Side-chain changes in a minibinder against a DUF4468 protein

The target was a DUF4468 domain-containing protein from Bacteroidota, and the binder was a helical minibinder of 72 residues.

Target sequence: MKTKFFLILFVFTIGILYGQKKEEYITPDLPIDETTKLVTYKDVVNEKGSPQELFDRAMEWVKTHYKNSAEIIVSADREKGVIELRPSVKIHNIMKDGTKVYKNVVYYNFKIECRQDRYRYTITNFNEKATAAAPIEIWFDKNHVRWQPHWYNYLNEIHENIQALIISLQDGMMPKPVVTDDW

Starting binder sequence: SKVSDEEFEELIQELLRAKNPEEIIERARIIFRAAKNPEELSEALYELNLKLPYEAGDIIGEVILEEMKKSQ

Here is the predicted structure of the unmutated complex.
């Protein structure tokens, strides 16, 4: 290994530590499942419809919400009313003036389960795209030797995106008005 | 003020053809400095992240973060 490569990594680490003292970071408040210890967004939503009607609304929402829907659908079982997805969300590094520069994608599991007049979403198992397993839960751990306060920005960006995703899903699951020709 | 869109695309292609870490580091710096704005830079970084091995992506990410800190 060439000394120049090692020095670049070393300087990078030191620079991050010095910047930490001048910045204020919002403490992340993402939901954690007590059993799995994973970031988990899970809830049951009341919404009129048969399991198949709800499934069809969910599938249409998936196809319109995600540009690459065919690539992210892991399974879709209309008879059981279950859709399983593996989407991703982008995260950014934030400059002092607030501008964002792409950092990476974070993959997550997203399951939609439809029953009579209700559905459940489960969004969990967030992992940064990396050479090795990179669960986002490490970004909470201030005791990690390489922890930096800007890691909280990644968590907060994910939280904002998932909250918006859930709102979008709920809107997509609402029944559409039927246009009738009154005669 | 920086470079043309065609010149910028060629810089991306040169990084995709990098053969060793030293080339990755140098070419990532060039891309950072040549980008017109954060949006163009982000689009380039996303494409590189999709097309390069994870190890190259890690190197690029560290270089870009270092360059961002220098520009502040």
């Amino acid at each position: 290994m060439k000394t120049k490569f090692f020095l670049i990594l070393f300087v990078f680490t030191i620079g991050i530590l010095y910047g930490q003292k001048k910045e204020e970071y919002i403490t992340p408040d993402l939901p954690i499942d007590e059993t799995t210890k994973l970031v988990t967004y899970k809830d049951v939503v009341n919404e009129k419809g048969s399991p198949q009607e709800l499934f069809d609304r969910a599938m249409e929402w998936v196809k319109t919400h995600y540009k690459n829907s065919a690539e992210i659908i892991v399974s879709a079982d209309r008879e059981k009313g279950v859709i399983e997805l593996r989407p991703s969300v982008k995260i950014h590094n934030i400059m002092k003036d607030g501008t964002k520069v792409y950092k990476n994608v974070v993959y997550y599991n997203f399951k939609i389960e439809c029953r009579q007049d209700r559905y459940r979403y489960t969004i969990t198992n967030f992992n940064e795209k990396a050479t090795a397993a990179a669960p986002i839960e490490i970004w909470f751990d201030k005791n990690h030797v390489r922890w930096q306060p800007h890691w909280y920005n990644y968590l907060n960006e994910i939280h904002e995106n998932i909250q918006a995703l859930i709102i979008s899903l709920q809107d997509g699951m609402m029944p559409k008005p039927v246009v009738t020709d009154d005669w | 003020s920086k470079v043309s869109d065609e010149e910028f695309e060629e810089l991306i292609q040169e990084l995709l053809r990098a053969k060793n870490p030293e080339e990755i580091i140098e070419r990532a710096r060039i891309i950072f400095r040549a980008a017109k704005n954060p949006e163009e830079l982000s689009e380039a970084l996303y494409e590189l992240n999709l097309k390069l091995p994870y190890e190259a992506g890690d190197i690029i990410g560290e270089v870009i973060l270092e360059e961002m800190k220098k520009s502040q």

The site centred on the target's strands and connecting loop from Lys90 to Asn104, together with a loop carrying Lys129, Ala130 and Thr131. The binder faced it with helices 3 and 4 and its C-terminal residue. All structures and outcomes described here were predicted by computation, and none was measured in an experiment. Each variant was made from the best design so far, called the baseline, and compared with it.

1. Glu62Asp was predicted to be neutral and was not kept. Neither side chain at this helix 4 position made a lasting contact with the target, so shortening the acid probably changed little.

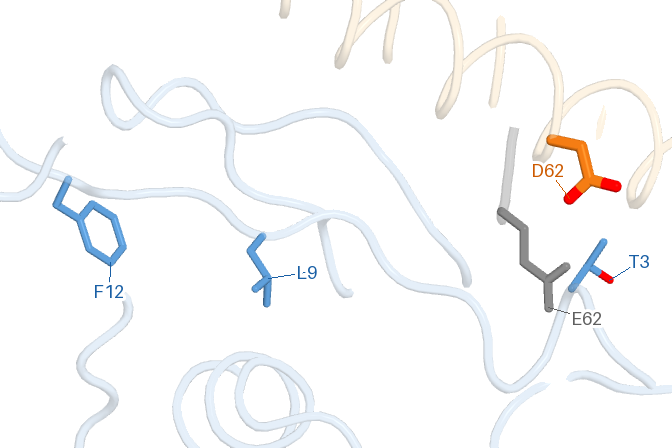
Glu62Asp, with the old side chain in gray, the new one in orange, and target Thr3, Leu9 and Phe12 in blue. Only one of the repeated predictions is pictured each time, with dashes for its possible hydrogen bonds; the discussion ignores those that don't recur across predictions.

2. Ser42Met ranked far worse. The serine, in helix 3, lay against target Tyr102 and hydrogen-bonded to its backbone. The variant could not be placed reliably on the target. Methionine lacks the hydroxyl and was probably too long for so close an approach to the strand.

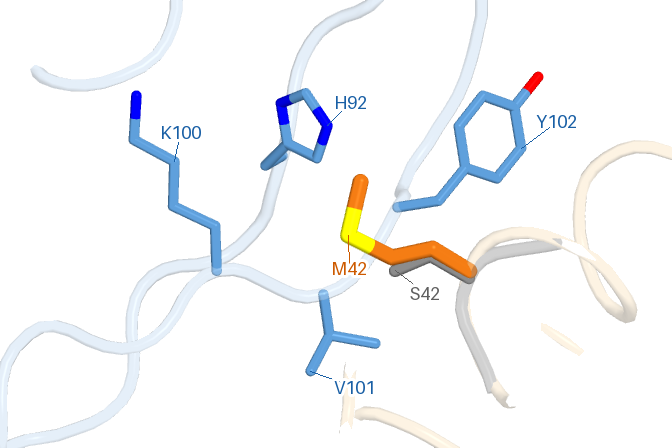
Ser42Met laid onto the baseline pose, with target His92, Val101 and Tyr102.

3. Asn49Asp with Leu65Pro was predicted to impair binding. Binder Asn49 had hydrogen-bonded to target Tyr102 and, through its own backbone, to Lys129, while binder Leu65 only grazed target Asn93 and His150. No dependable binding mode emerged. A proline disrupting helix 4 was a plausible cause, although the pair did not isolate it.

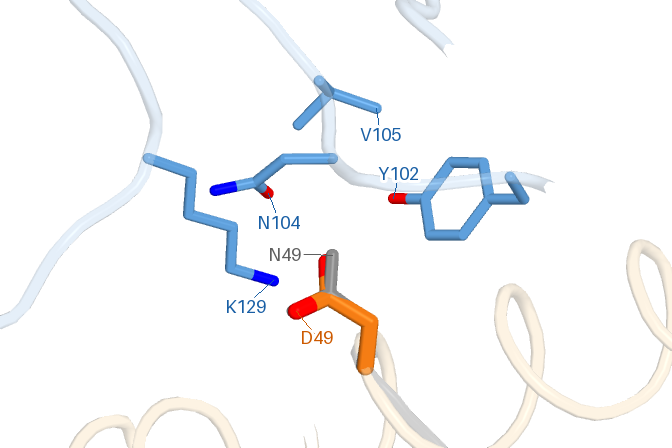
Asn49Asp laid onto the baseline pose, with target Tyr102, Asn104 and Lys129.

4. Tyr46Glu was predicted to be strongly beneficial and gave the new baseline. Like the tyrosine, the glutamate in helix 3 rested against target Lys90 and Tyr102, but it added a salt bridge to Lys90. Hydrogen bonds also appeared from binder Asn49 to target Asn104 and from binder Asp58 to the backbone of target Thr131. Pairing the lysine's charge while preserving the packing probably explained much of the gain.

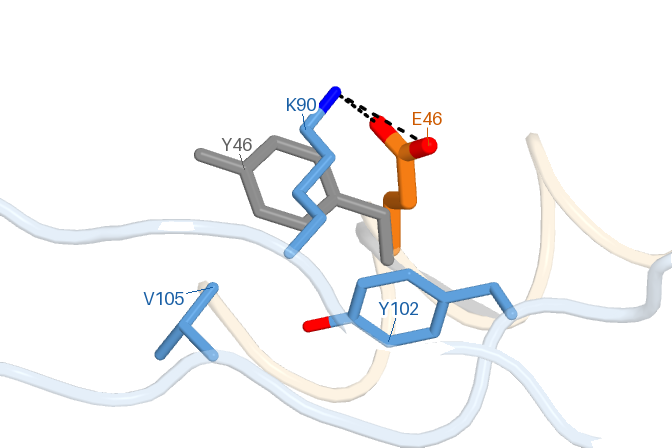
Tyr46Glu beside target Lys90, Tyr102 and Val105.

5. Glu55Ala with Gly61Asn ranked better, and both helix 4 substitutions were carried forward. Alanine kept only a trace of the glutamate's contact with target Thr131, while asparagine brushed target Lys103 and Asn104, where glycine had made no lasting contact. These faint contacts did not explain the gain or show which substitution produced it.

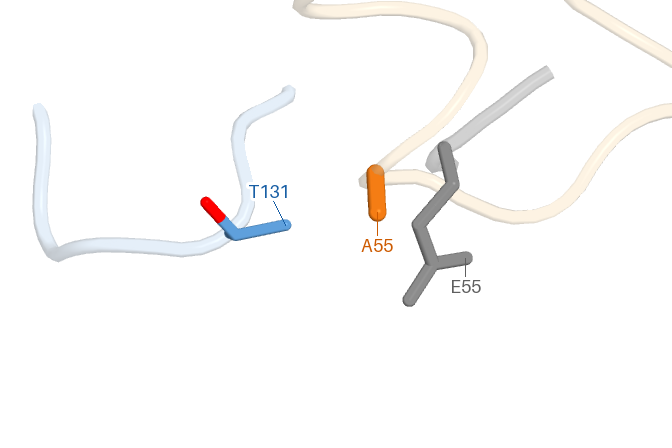
Glu55Ala beside target Thr131.

6. Leu41Val with Asn61Leu was predicted to be strongly deleterious, and the binder's placement became uncertain. Leu41, in helix 3, had leaned on target Val101. Valine is shorter and less suited to a helix, and leucine at binder position 61 would put a nonpolar group near the target's polar Lys103 and Asn104. Either could have contributed.

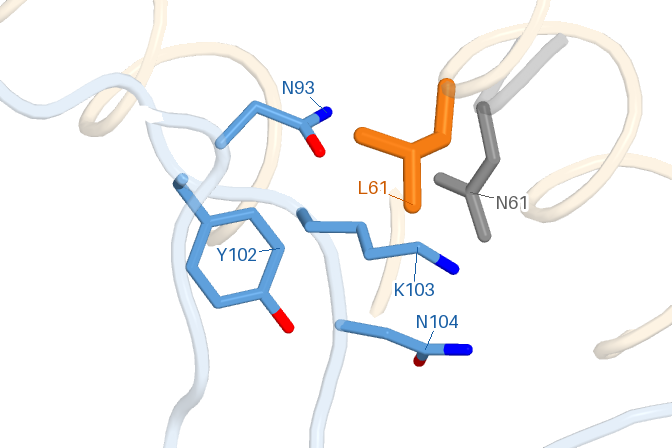
Asn61Leu laid onto the baseline pose, with target Asn93, Lys103 and Asn104.

7. Leu41Met with Asn49Pro ranked far worse, with no reliable model of the complex. Binder Asn49 had hydrogen-bonded to target Tyr102, Asn104 and Lys129. Proline lacks its polar side chain and could have distorted helix 3, though an effect of methionine near target Val101 could not be excluded.

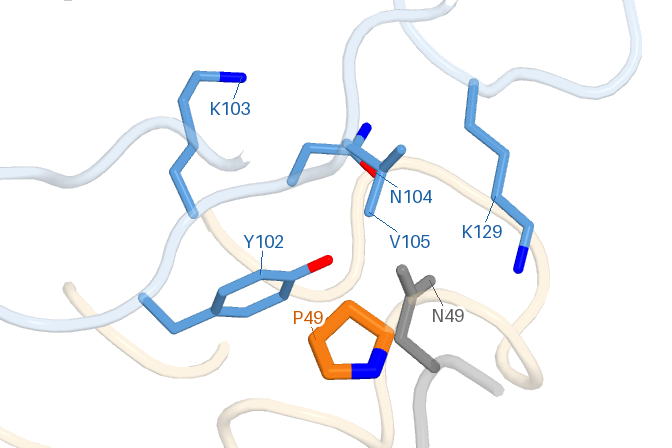
Asn49Pro with target Tyr102, Asn104 and Lys129.

8. The variant combining Leu41Tyr and Asp58Asn was predicted to bind much more weakly. Binder Asp58, in helix 4, had sat against target Ala130 and hydrogen-bonded to both the backbone and the side chain of Thr131. A neutral amide may have held that loop less well, or tyrosine may have crowded target Val101. The variant's position was too uncertain to tell.

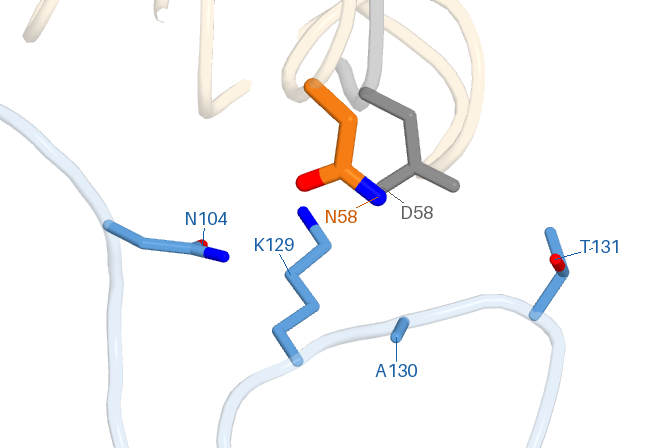
Asp58Asn with target Lys129, Ala130 and Thr131.

9. Leu65Phe with Gln72Tyr was predicted to be deleterious. Phenylalanine made fuller contact with target His150, and binder Pro38 reached target Thr99. The terminal tyrosine still lay against target Met95 and Lys96, but a hydrogen bond from its backbone to Lys96 replaced the one from the glutamine side chain to the Lys96 backbone. Losing the amide may have outweighed the added packing.

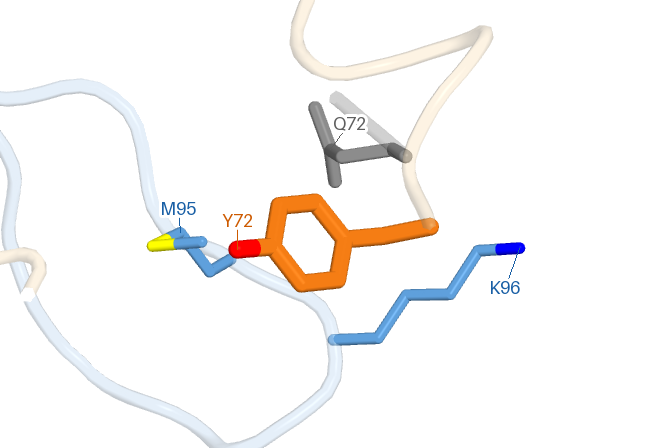
Gln72Tyr beside target Met95 and Lys96.

10. Gln72His ranked worse. Histidine stayed against target Lys96 but lost both the hydrogen bond to its backbone and the contact with Met95. This single substitution suggested that glutamine's flexible reach and amide suited the target loop better than a ring did.

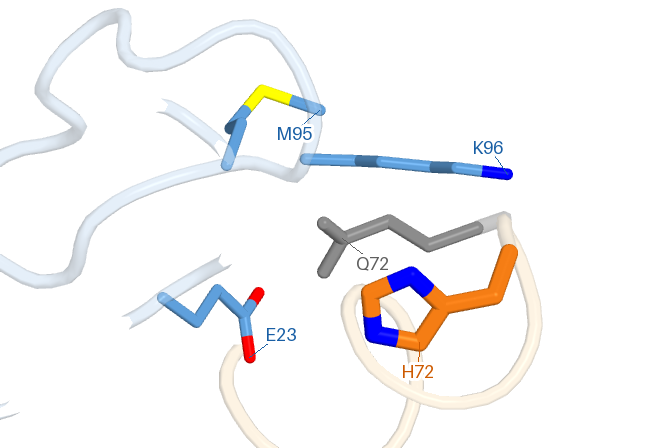
Gln72His with target Met95 and Lys96.

11. Asp58Met with Met68His was predicted to impair binding severely. Methionine at position 58 let go of target Ala130 and Thr131. In the same helix, Met68 had spanned target Asn93, Met95 and Val101, whereas histidine reached only Met95. The binder shifted, gaining contacts through Pro38 and Asn61 but losing the packing of Glu46 against target Lys90 and of Tyr54 against target Thr131. Both substitutions plausibly loosened helix 4's hold.

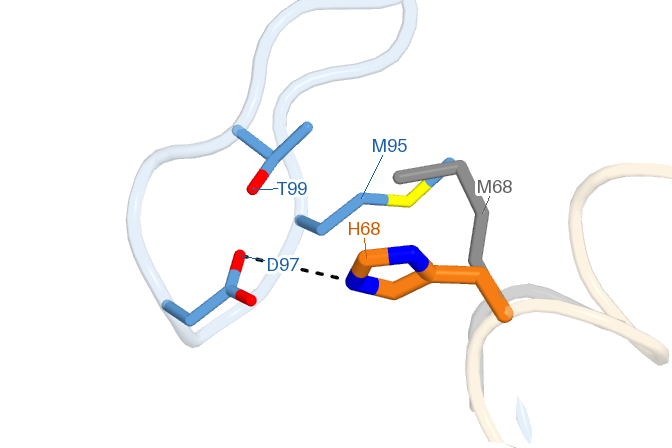
Met68His, with the baseline binder laid onto the new pose, near target Met95, Asp97 and Thr99.

12. Leu41Phe with Ile64Leu ranked far worse and gave no trustworthy placement. Both original residues faced target Val101, although Ile64, in helix 4, only skimmed it. The larger ring may have fitted poorly there. However, this and the earlier Leu41 substitutions each came with a second change, so a preference for leucine remained an inference.

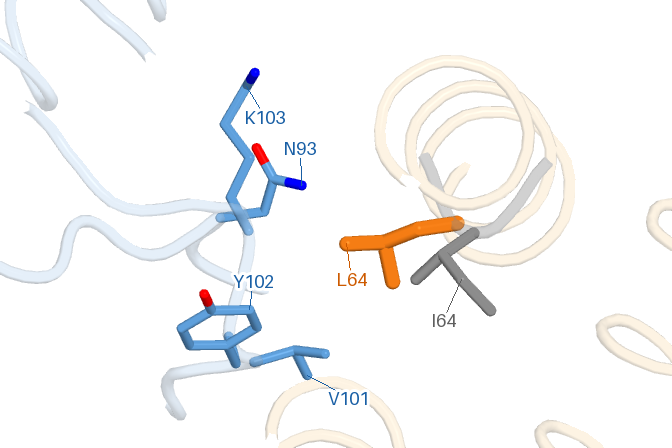
Ile64Leu laid onto the baseline pose, with target Asn93, Val101 and Lys103.

13. Glu46Met was predicted to weaken binding. Methionine preserved the packing against target Lys90 and Tyr102 but could not form the salt bridge, and binder Asp58 lost its hydrogen bond to the backbone of target Thr131. As in variant 4, the negative charge appeared to supply something that packing alone did not.

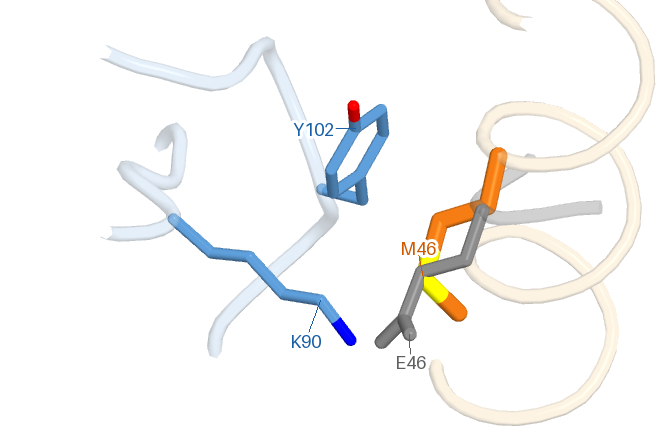
Glu46Met beside target Lys90 and Tyr102.

14. Asn49Asp with Tyr54Val was predicted to improve binding greatly, and both entered the baseline. Aspartate kept the hydrogen bond to target Tyr102 and traded those to Asn104 and Lys129 for a salt bridge with Lys129. Valine, in helix 4, met target Lys129, Ala130 and Thr131 as tyrosine had. Binder Pro38 gained contact with target Thr99, Ser42 moved its packing from target Tyr102 to Val101, and Met68 left Val101. The new charge pair was a plausible cause, but its share could not be separated from valine's. The result also pointed toward proline as the problem in variant 3, although the backgrounds differed.

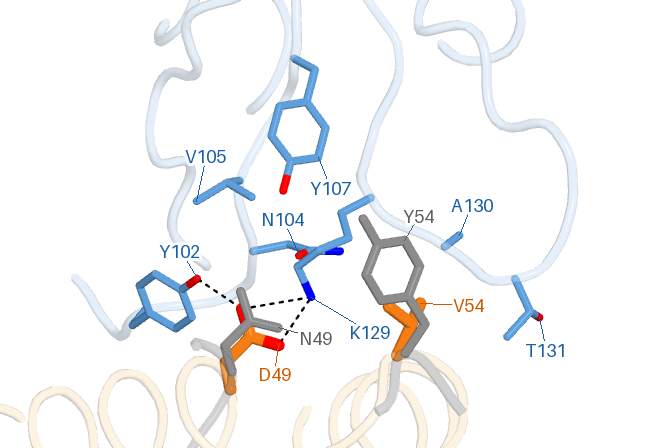
Asn49Asp and Tyr54Val with target Tyr102, Lys129, Ala130 and Thr131.

15. Glu39Lys ranked about the same, so the baseline stood. The glutamate, in helix 3, had only a glancing contact with target Thr99, and lysine had none that persisted. The position was apparently too peripheral for a charge reversal to matter.

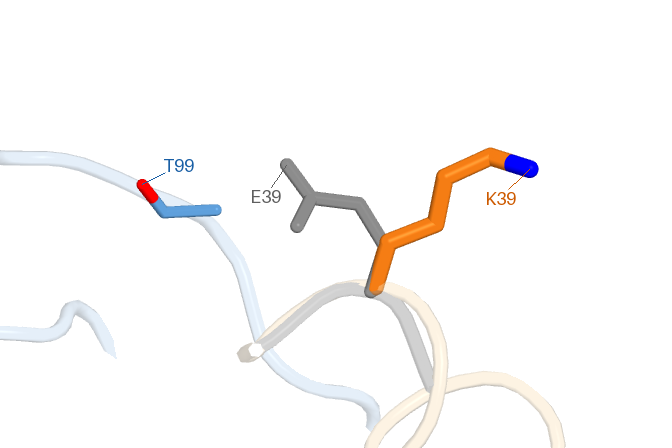
Glu39Lys near target Thr99.

16. Leu45Ala with Glu46Gln was predicted to be highly deleterious. Alanine, in helix 3, still met target Tyr102, though it offers less nonpolar surface than leucine, and glutamine replaced the salt bridge to target Lys90 with a hydrogen bond. Binder Asp58 lost its hold on target Ala130 and Thr131. New contacts from binder Asn61 to the backbone of target Lys103 and from Met68 to target Val101 evidently did not compensate. Lost bulk, lost charge or both could have been responsible.

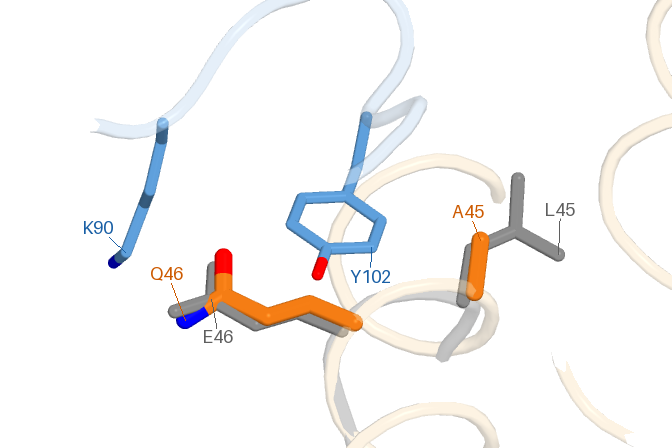
Leu45Ala and Glu46Gln, with the baseline binder laid onto the new pose, beside target Lys90 and Tyr102.

17. Ser71Ala was predicted to be neutral and was not adopted. Neither residue, at the end of helix 4, engaged the target consistently, so the hydroxyl seemed dispensable.

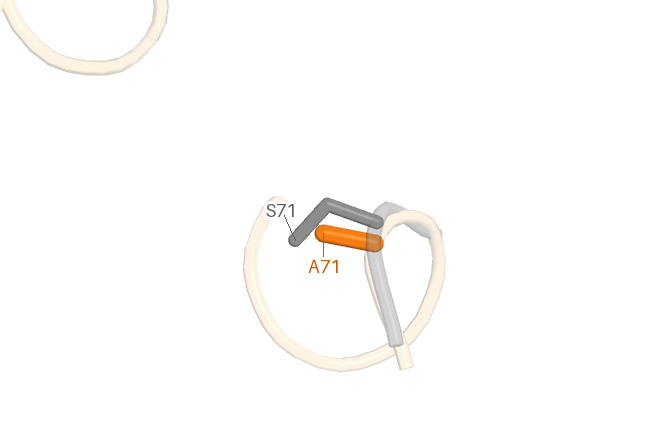
Ser71Ala, with no target residue close enough to be drawn.

The best design overall was variant 14, which carried Tyr46Glu, Asn49Asp, Tyr54Val, Glu55Ala and Gly61Asn. It ranked far better than the starting binder, and its interface was predicted with confidence.

Final binder sequence: SKVSDEEFEELIQELLRAKNPEEIIERARIIFRAAKNPEELSEALEELDLKLPVAAGDIINEVILEEMKKSQ

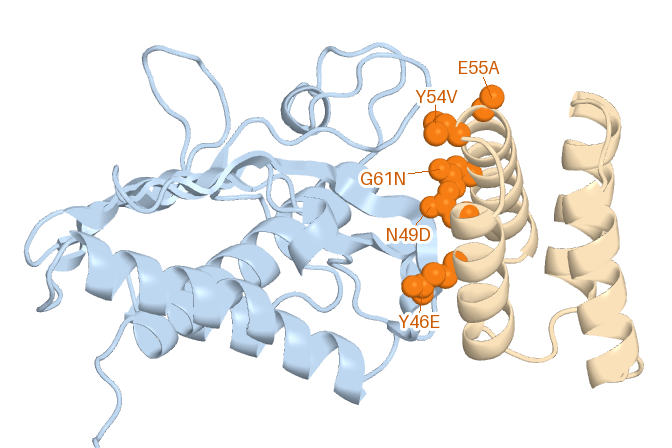
The final complex, with the target in pale blue, the binder in pale orange, and side chains that differ from the start as orange spheres.

The predictions favored a binder that met the target's lysines with acids: Glu46 for target Lys90 and Asp49 for target Lys129. Single substitutions supported the first, whereas the second improved the design only alongside Val54. In helix 3 they also favored a small hydrogen-bonding serine at position 42, against the backbone of target Tyr102, and, less certainly, leucines at 41 and 45 against target Val101 and Tyr102.

From helix 4 onward, the preferred design placed nonpolar Val54 and hydrogen-bonding Asp58 against the target loop around Thr131, flexible Met68 against target Asn93 and Met95, and the Gln72 amide at the backbone of target Lys96. Binder Leu65 and Lys69 added contacts with target His150 and Gln148, respectively, while the substitutions tried at 39, 62 and 71 mattered little. The predictions argued against bulk at 42, an uncharged residue at 46 and a ring at 72. On the weaker evidence of paired substitutions, they also argued against replacing Leu41 or Asp58 and against putting proline within either contact helix.